The target is a PD-(D/E)XK nuclease family protein from Liberibacter, possibly a single domain of it. The site is a largely hydrophobic face of its β-sheet, together with the edge of one strand and the adjoining loops. Every structure and binding verdict here comes from a prediction, not a measurement.

Target sequence: MFYKKHILVSGRIDQISISQKNIFIFEYKTHHHVPEEIECIPSSHIAQLSIYEKILKDSYPDKSLTCLLIYVSQPKIFIIPQDKLNKAFAEIETTIS

Starting binder, 80 residues: SSEYDELIKELLDELAEALAKFDDYDENDPDSIKRLIRILKRVFRRAIIRFARSADYSDEEREKLEEKAENLVVIVASPQ

Modelled complex:
Amino acid sequence: MFYKKHILVSGRIDQISISQKNIFIFEYKTHHHVPEEIECIPSSHIAQLSIYEKILKDSYPDKSLTCLLIYVSQPKIFIIPQDKLNKAFAEIETTIS
Amino acid sequence: SSEYDELIKELLDELAEALAKFDDYDENDPDSIKRLIRILKRVFRRAIIRFARSADYSDEEREKLEEKAENLVVIVASPQ
């Protein structure tokens, strides 16, 4: 059930948790500058998660996805809202046409 | 940094295992979100305690690590 793997031809996911209805994607960051709020998270970190989510959604279209961004230094965990992930991926699509 | 590499591995393994059992998670249910936060805090603390016991840390170092886990902040934004 629990599955640790590199989902990797072009990207790396630190860890995922897969159940029948849900996938949780974990991404951790080690640097000591920790955003105070979701709006302060660097756009590159959100973009990275949006790509991972797209890859998994293509493989598991029936499962719900939730992204957790873990800043280990404080510590702090953000549960990233889906609208923020969708917006970030749309911006990536625009760039690569 | 590297001082947390083994702790981070233990944390992620425990989180993935615990959340795989949380198949009825519903991001639109506030009680479900509270359960998720409770799981995150519990797993974080347990992983740190297990790691600290398996490593050659002093009692003072273990206490600092455990305090760090208890100070975990989980941030959720409301969907718009």

The binder's first helix lays Ile8, Leu12, Leu15 and Leu19 across target Tyr28, Phe26 and Phe24. The following loop meets the target's turn from Ser19 to Asn22, and the second helix covers more of the sheet. After a third helix, binder residues 73 to 75 form a short strand that pairs with target Ile77 and Ile79. Each mutant is made from the best design so far, the incumbent, and compared with it.

For the Y25T mutant, the predicted verdict is severely detrimental. Binder Tyr25, in the loop after the first helix, rests against target Asn22, Phe24 and Thr66 and makes a backbone hydrogen bond to Asn22. Threonine keeps none of this, and nearby binder Asp23 loses part of its hold on the turn. A short, branched side chain probably cannot span the surface that the ring covers.

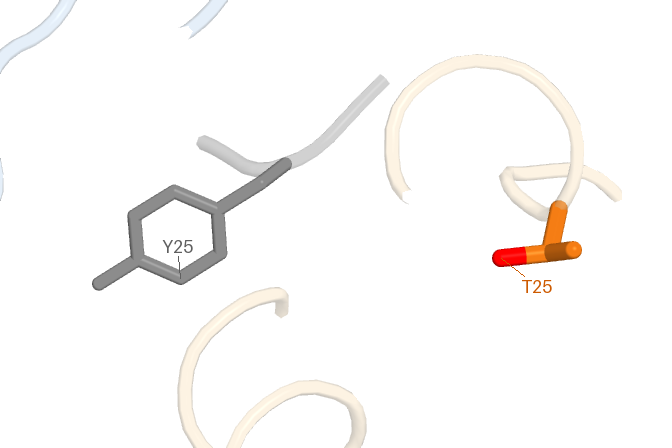
Y25T, with the old binder laid onto the new pose, the old side chain gray and the new one orange; target residues, blue in close-ups, are too distant to be drawn here. In every panel, a dashed line is a polar contact in that particular model; the text follows the consensus of the predictions, so the two can differ.

With D23S and L72W together, the modelled interface is likely worse than the incumbent's. Binder Asp23 hydrogen-bonds to target Ser19 and the backbone of Gln20 and Lys21, whereas serine retains only the main-chain bond to Asn22. Binder Leu72 lies against target Pro75, Lys76 and Ile77, but tryptophan only grazes Pro75, and binder Val73 loses its strand pairing with Ile77. The bulky ring may pry the strand loose, though this mutant cannot separate the two mutations.

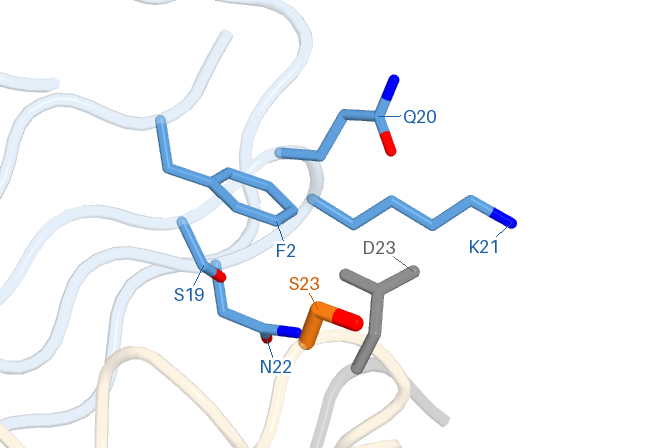
D23S, with target Phe2, Ser19, Gln20, Lys21 and Asn22.

D5E moves predicted binding in neither direction. Position 5, on the binder's first helix, has no lasting contact with the target as either acid, so the extra methylene presumably has nothing to act on.

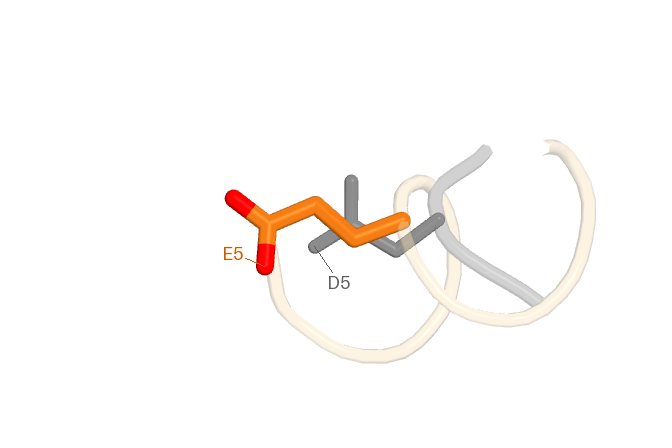
D5E, with no target residue near enough to be drawn.

With D23K and F44V, computed binding comes out about equal to the incumbent's. Lysine gives up the aspartate's hydrogen bonds and only brushes target Lys21 and Asn22. On the binder's second helix, Phe44 leans on target Pro75, while valine scarcely reaches Pro75 or Ile77. Unless the changes offset each other, neither original side chain seems to contribute much, however convincing the Asp23 network looks.

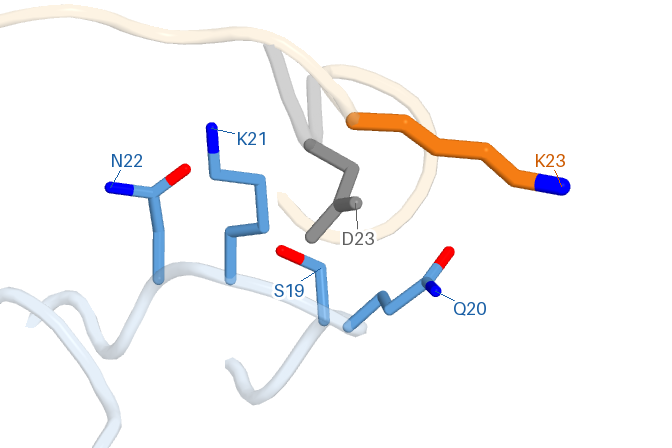
D23K, with target Ser19, Gln20, Lys21 and Asn22.

In this binder, F22G is predicted to reduce binding. Phe22, in the binder's loop, only skims target Asn22 and Phe24, so little direct contact is at stake. With glycine there, however, binder Asp23 loses its bonds to target Ser19 and Gln20, and binder Asp24 settles against Lys21. That rearrangement suggests the phenylalanine helps hold the loop in shape, something a flexible glycine would do poorly.

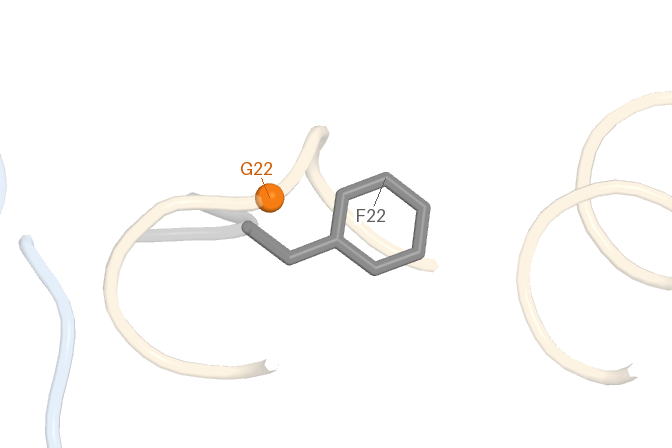
F22G, with no target residue close enough to appear.

The computed verdict on D23S with Y25N is strongly detrimental. The binder can no longer be placed on the target with confidence, so there are no new contacts to read. Losing the Tyr25 ring from target Phe24 and its neighbors would fit the Y25T result, but the serine may share the blame.

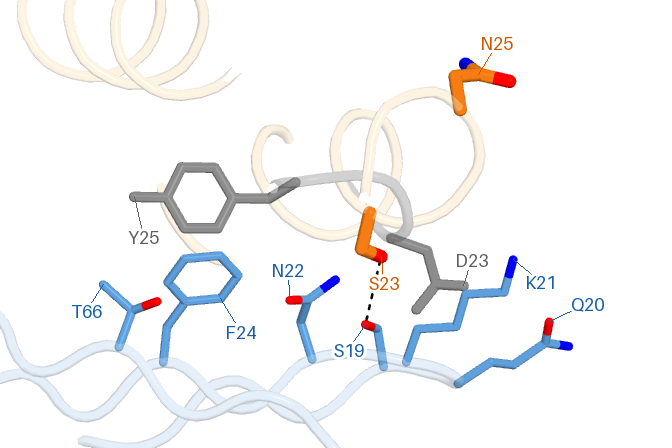
D23S and Y25N, with target Ser19, Gln20, Lys21, Asn22, Phe24 and Thr66.

For D13F with K68N, the predicted interface is likely on a par with the incumbent's. Binder Asp13, on the first helix, hydrogen-bonds to target Gln15, and phenylalanine finds no steady partner in its place. Binder Lys68, on the third helix, bonds to the backbone of target Ser73, while asparagine only grazes Gln74 and Pro75. Two hydrogen bonds go at no evident cost, perhaps because water can satisfy these groups about as well.

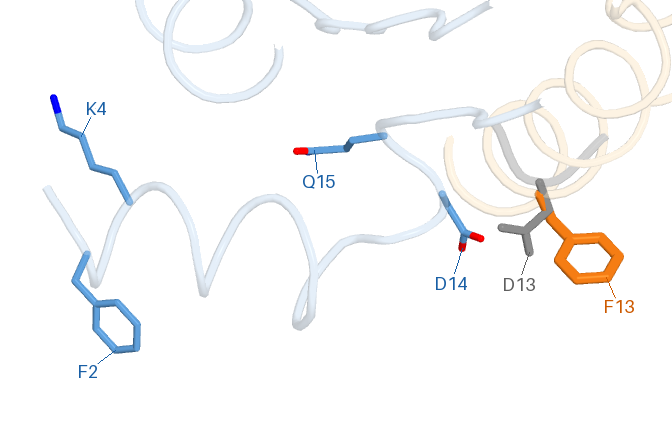
D13F, with target Phe2, Lys4, Asp14 and Gln15.

L40Y sends predicted binding sharply downward. Leu40, on the binder's second helix, sits against target Ile77, and tyrosine actually touches more, adding Ile70 and Pro75. Elsewhere, though, binder Tyr25 loses its backbone bond to target Asn22, binder Leu72 leaves target Lys76, and binder Ile75 leaves target Ile38. My reading is that the larger ring acts as a wedge in the middle of the interface, and it may also push a hydroxyl into nonpolar surroundings.

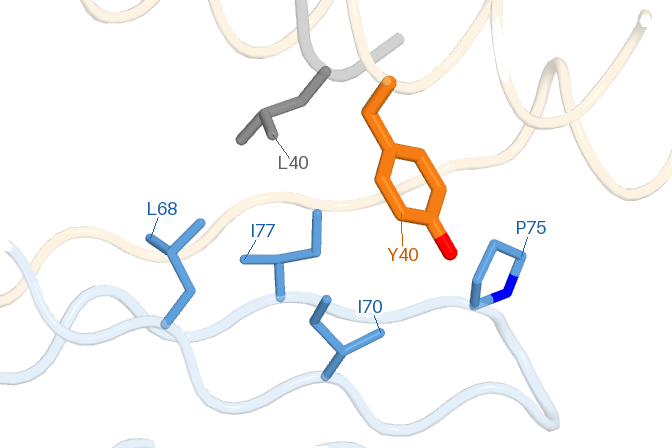
L40Y, with target Leu68, Ile70, Pro75 and Ile77.

With V76Y, expected binding is much the same as the incumbent's. This residue follows the binder's strand and rests on target Ile79 as either valine or tyrosine. The ring fits but finds no additional partner.

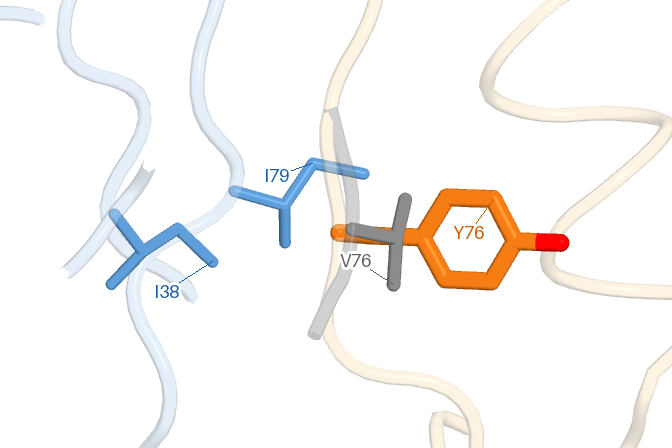
V76Y, with target Ile38 and Ile79.

D23E does not appreciably alter modelled binding. Glutamate keeps the charge, yet of all the aspartate's contacts with the target's turn, only the backbone bond to Asn22 survives. This single mutation is cleaner evidence that the side-chain network at binder position 23 is dispensable.

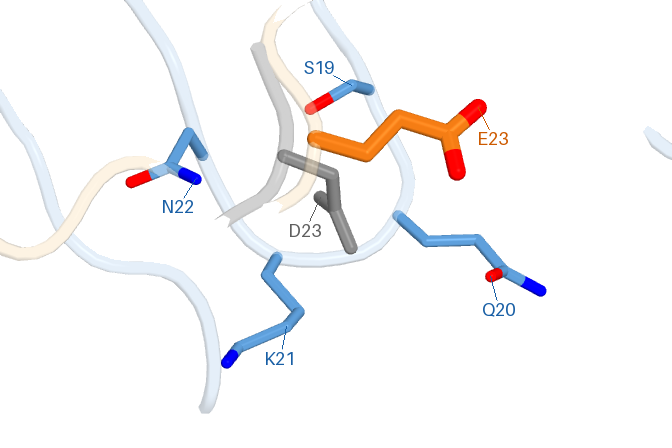
D23E, with target Ser19, Gln20, Lys21 and Asn22.

For F44W, the predicted verdict is beneficial, and this mutant becomes the incumbent. Where binder Phe44 engages only target Pro75, tryptophan spreads over Ile70, Val72, Pro75 and Ile77. The broader indole appears to cover a hydrophobic patch that phenylalanine only begins to reach. That would also explain why valine is tolerated in the earlier double mutant: there is little packing to lose.

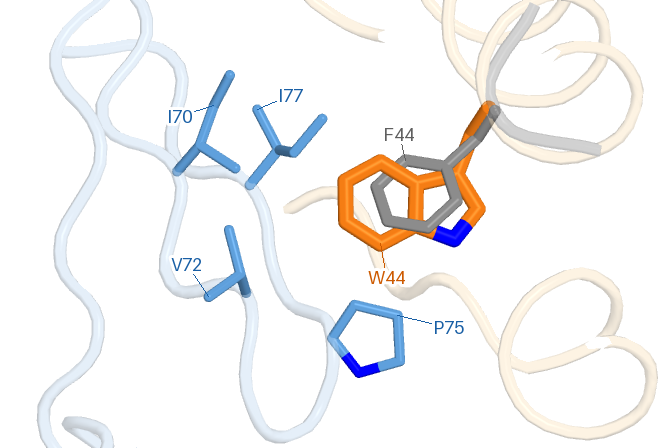
F44W, with target Ile70, Val72, Pro75 and Ile77.

With D23Y and L40Q, the computed interface is likely far worse than that of the new incumbent. No reliable pose emerges. In the incumbent, binder Leu40 nestles against target Leu68 and Ile77, where a polar amide should be costly to bury. Tyrosine at binder position 23 might also crowd the target's turn, and the two effects cannot be told apart here.

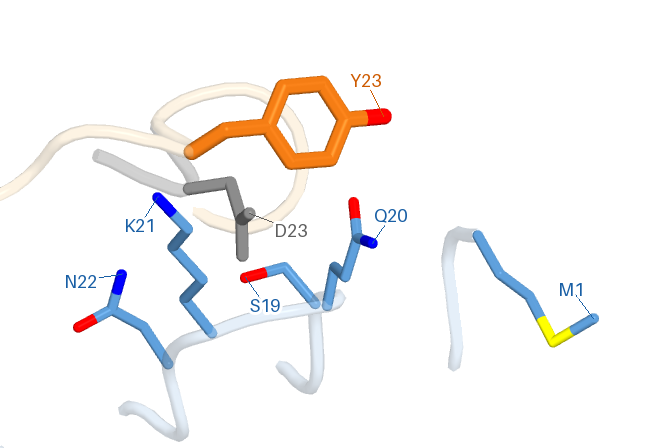
D23Y, with target Met1, Ser19, Gln20, Lys21 and Asn22.

K68M moves predicted binding upward and is carried forward alongside F44W. The binder trades the lysine's hydrogen bond to the backbone of target Ser73 for methionine packing against Val72 and Pro75. Binder Trp44 gives up its own contact with Val72, while binder Tyr25 gains packing on target Asn22. A long, flexible, nonpolar side chain probably suits the rim of this hydrophobic patch better than a charged one.

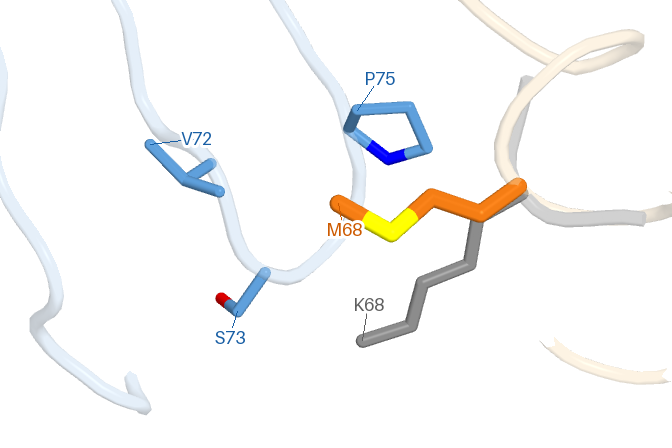
K68M, with target Val72, Ser73 and Pro75.

With Y25F, computed binding comes out about level with the incumbent's, so the tyrosine stays. Phenylalanine preserves the backbone bond to target Asn22 and the packing on Asn22 and Phe24, and it also reaches Thr66, while binder Met68 slips off target Val72. Set beside Y25T, this suggests that the ring matters and the hydroxyl is optional.

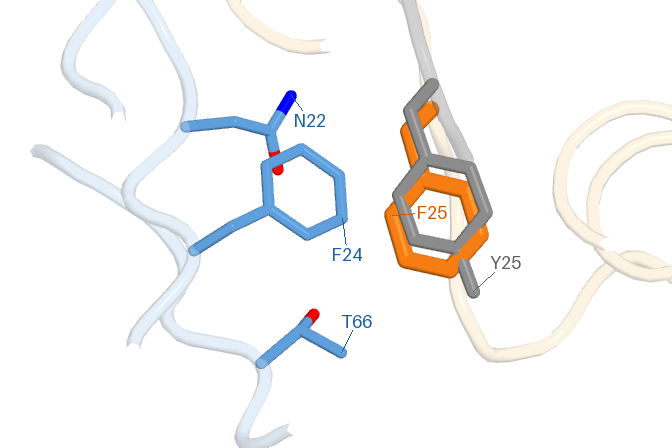
Y25F, with target Asn22, Phe24 and Thr66.

In this binder, M68T reduces predicted binding. Threonine loses target Val72 and hardly reaches Pro75. Binder Trp44 regains Val72, but binder Leu12 comes away from target Phe26. Threonine, like the asparagine tried earlier, seems too short and polar to supply the packing that methionine offers.

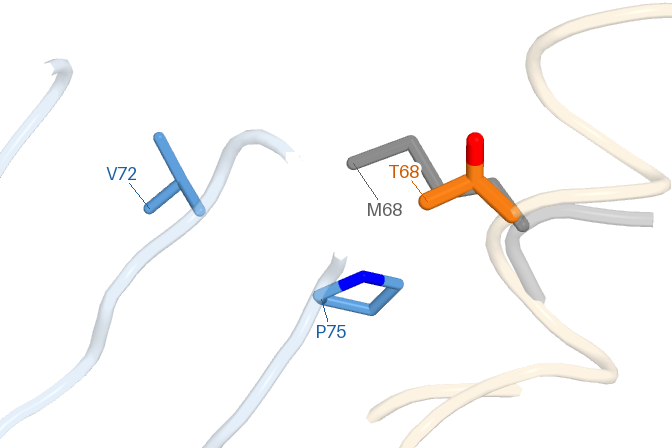
M68T, with target Val72 and Pro75.

The modelled verdict on E27K with A77P is beneficial, and both mutations are kept. Binder Glu27, in the loop after the first helix, only brushes target Leu65 and Gln82, whereas lysine hydrogen-bonds to the Leu65 backbone. Just beyond the binder's strand, Ala77 touches target Pro81, and proline extends that contact to Ile38 and Ile79, perhaps stiffening the tail as well. Either mutation, or both, could account for the gain.

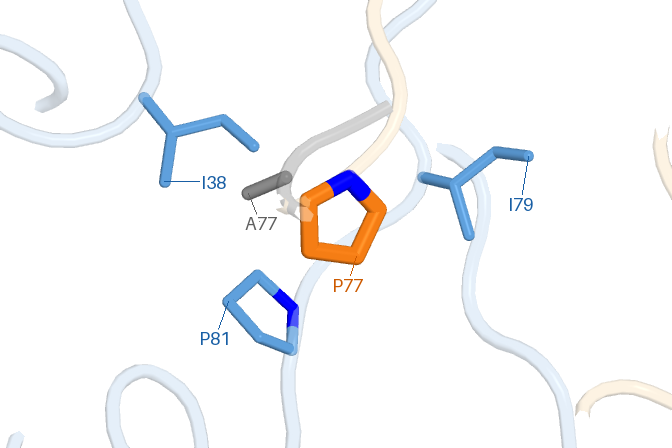
A77P, with target Ile38, Ile79 and Pro81.

The best design overall carries E27K, F44W, K68M and A77P. It is predicted to bind far better than the starting binder, and its interface is modelled with confidence.

Final binder: SSEYDELIKELLDELAEALAKFDDYDKNDPDSIKRLIRILKRVWRRAIIRFARSADYSDEEREKLEEMAENLVVIVPSPQ

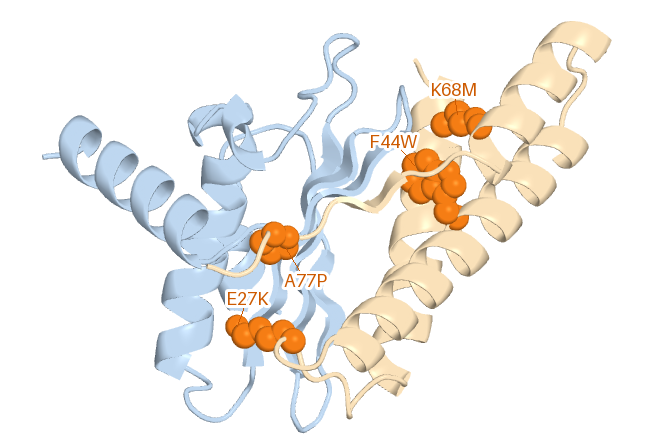
The whole final complex, with the target pale blue, the binder pale orange and the side chains that differ from the start as orange spheres.

For this target, the predictions favor a binder that covers the sheet with well-fitted nonpolar side chains and pairs with its edge. Binder Ile8, Leu12, Leu15, Leu19 and Leu36 cover the target's Phe24, Phe26 and Tyr28, while binder Val73 and Ile75 supply the backbone pairing, although no mutant tests these positions. Tryptophan at binder position 44 suits the patch formed by target Ile70, Val72, Pro75 and Ile77, and position 25 needs an aromatic ring, tyrosine or phenylalanine, over target Phe24. Methionine is preferred at binder position 68 and leucine at 40, even though neither holds a steady target contact in the final model. Binder Lys27 and Pro77 are favored as a pair.

The predictions argue against a small polar residue at binder position 25, glycine at 22 and tyrosine at 40. Glutamine at 40 and tryptophan at 72 are also suspect, on the evidence of double mutants alone. Binder positions 5 and 76 tolerate the mutations tried, and the side-chain hydrogen bonds from binder Asp13 and Asp23 appear to count for less than hydrophobic packing of the right size.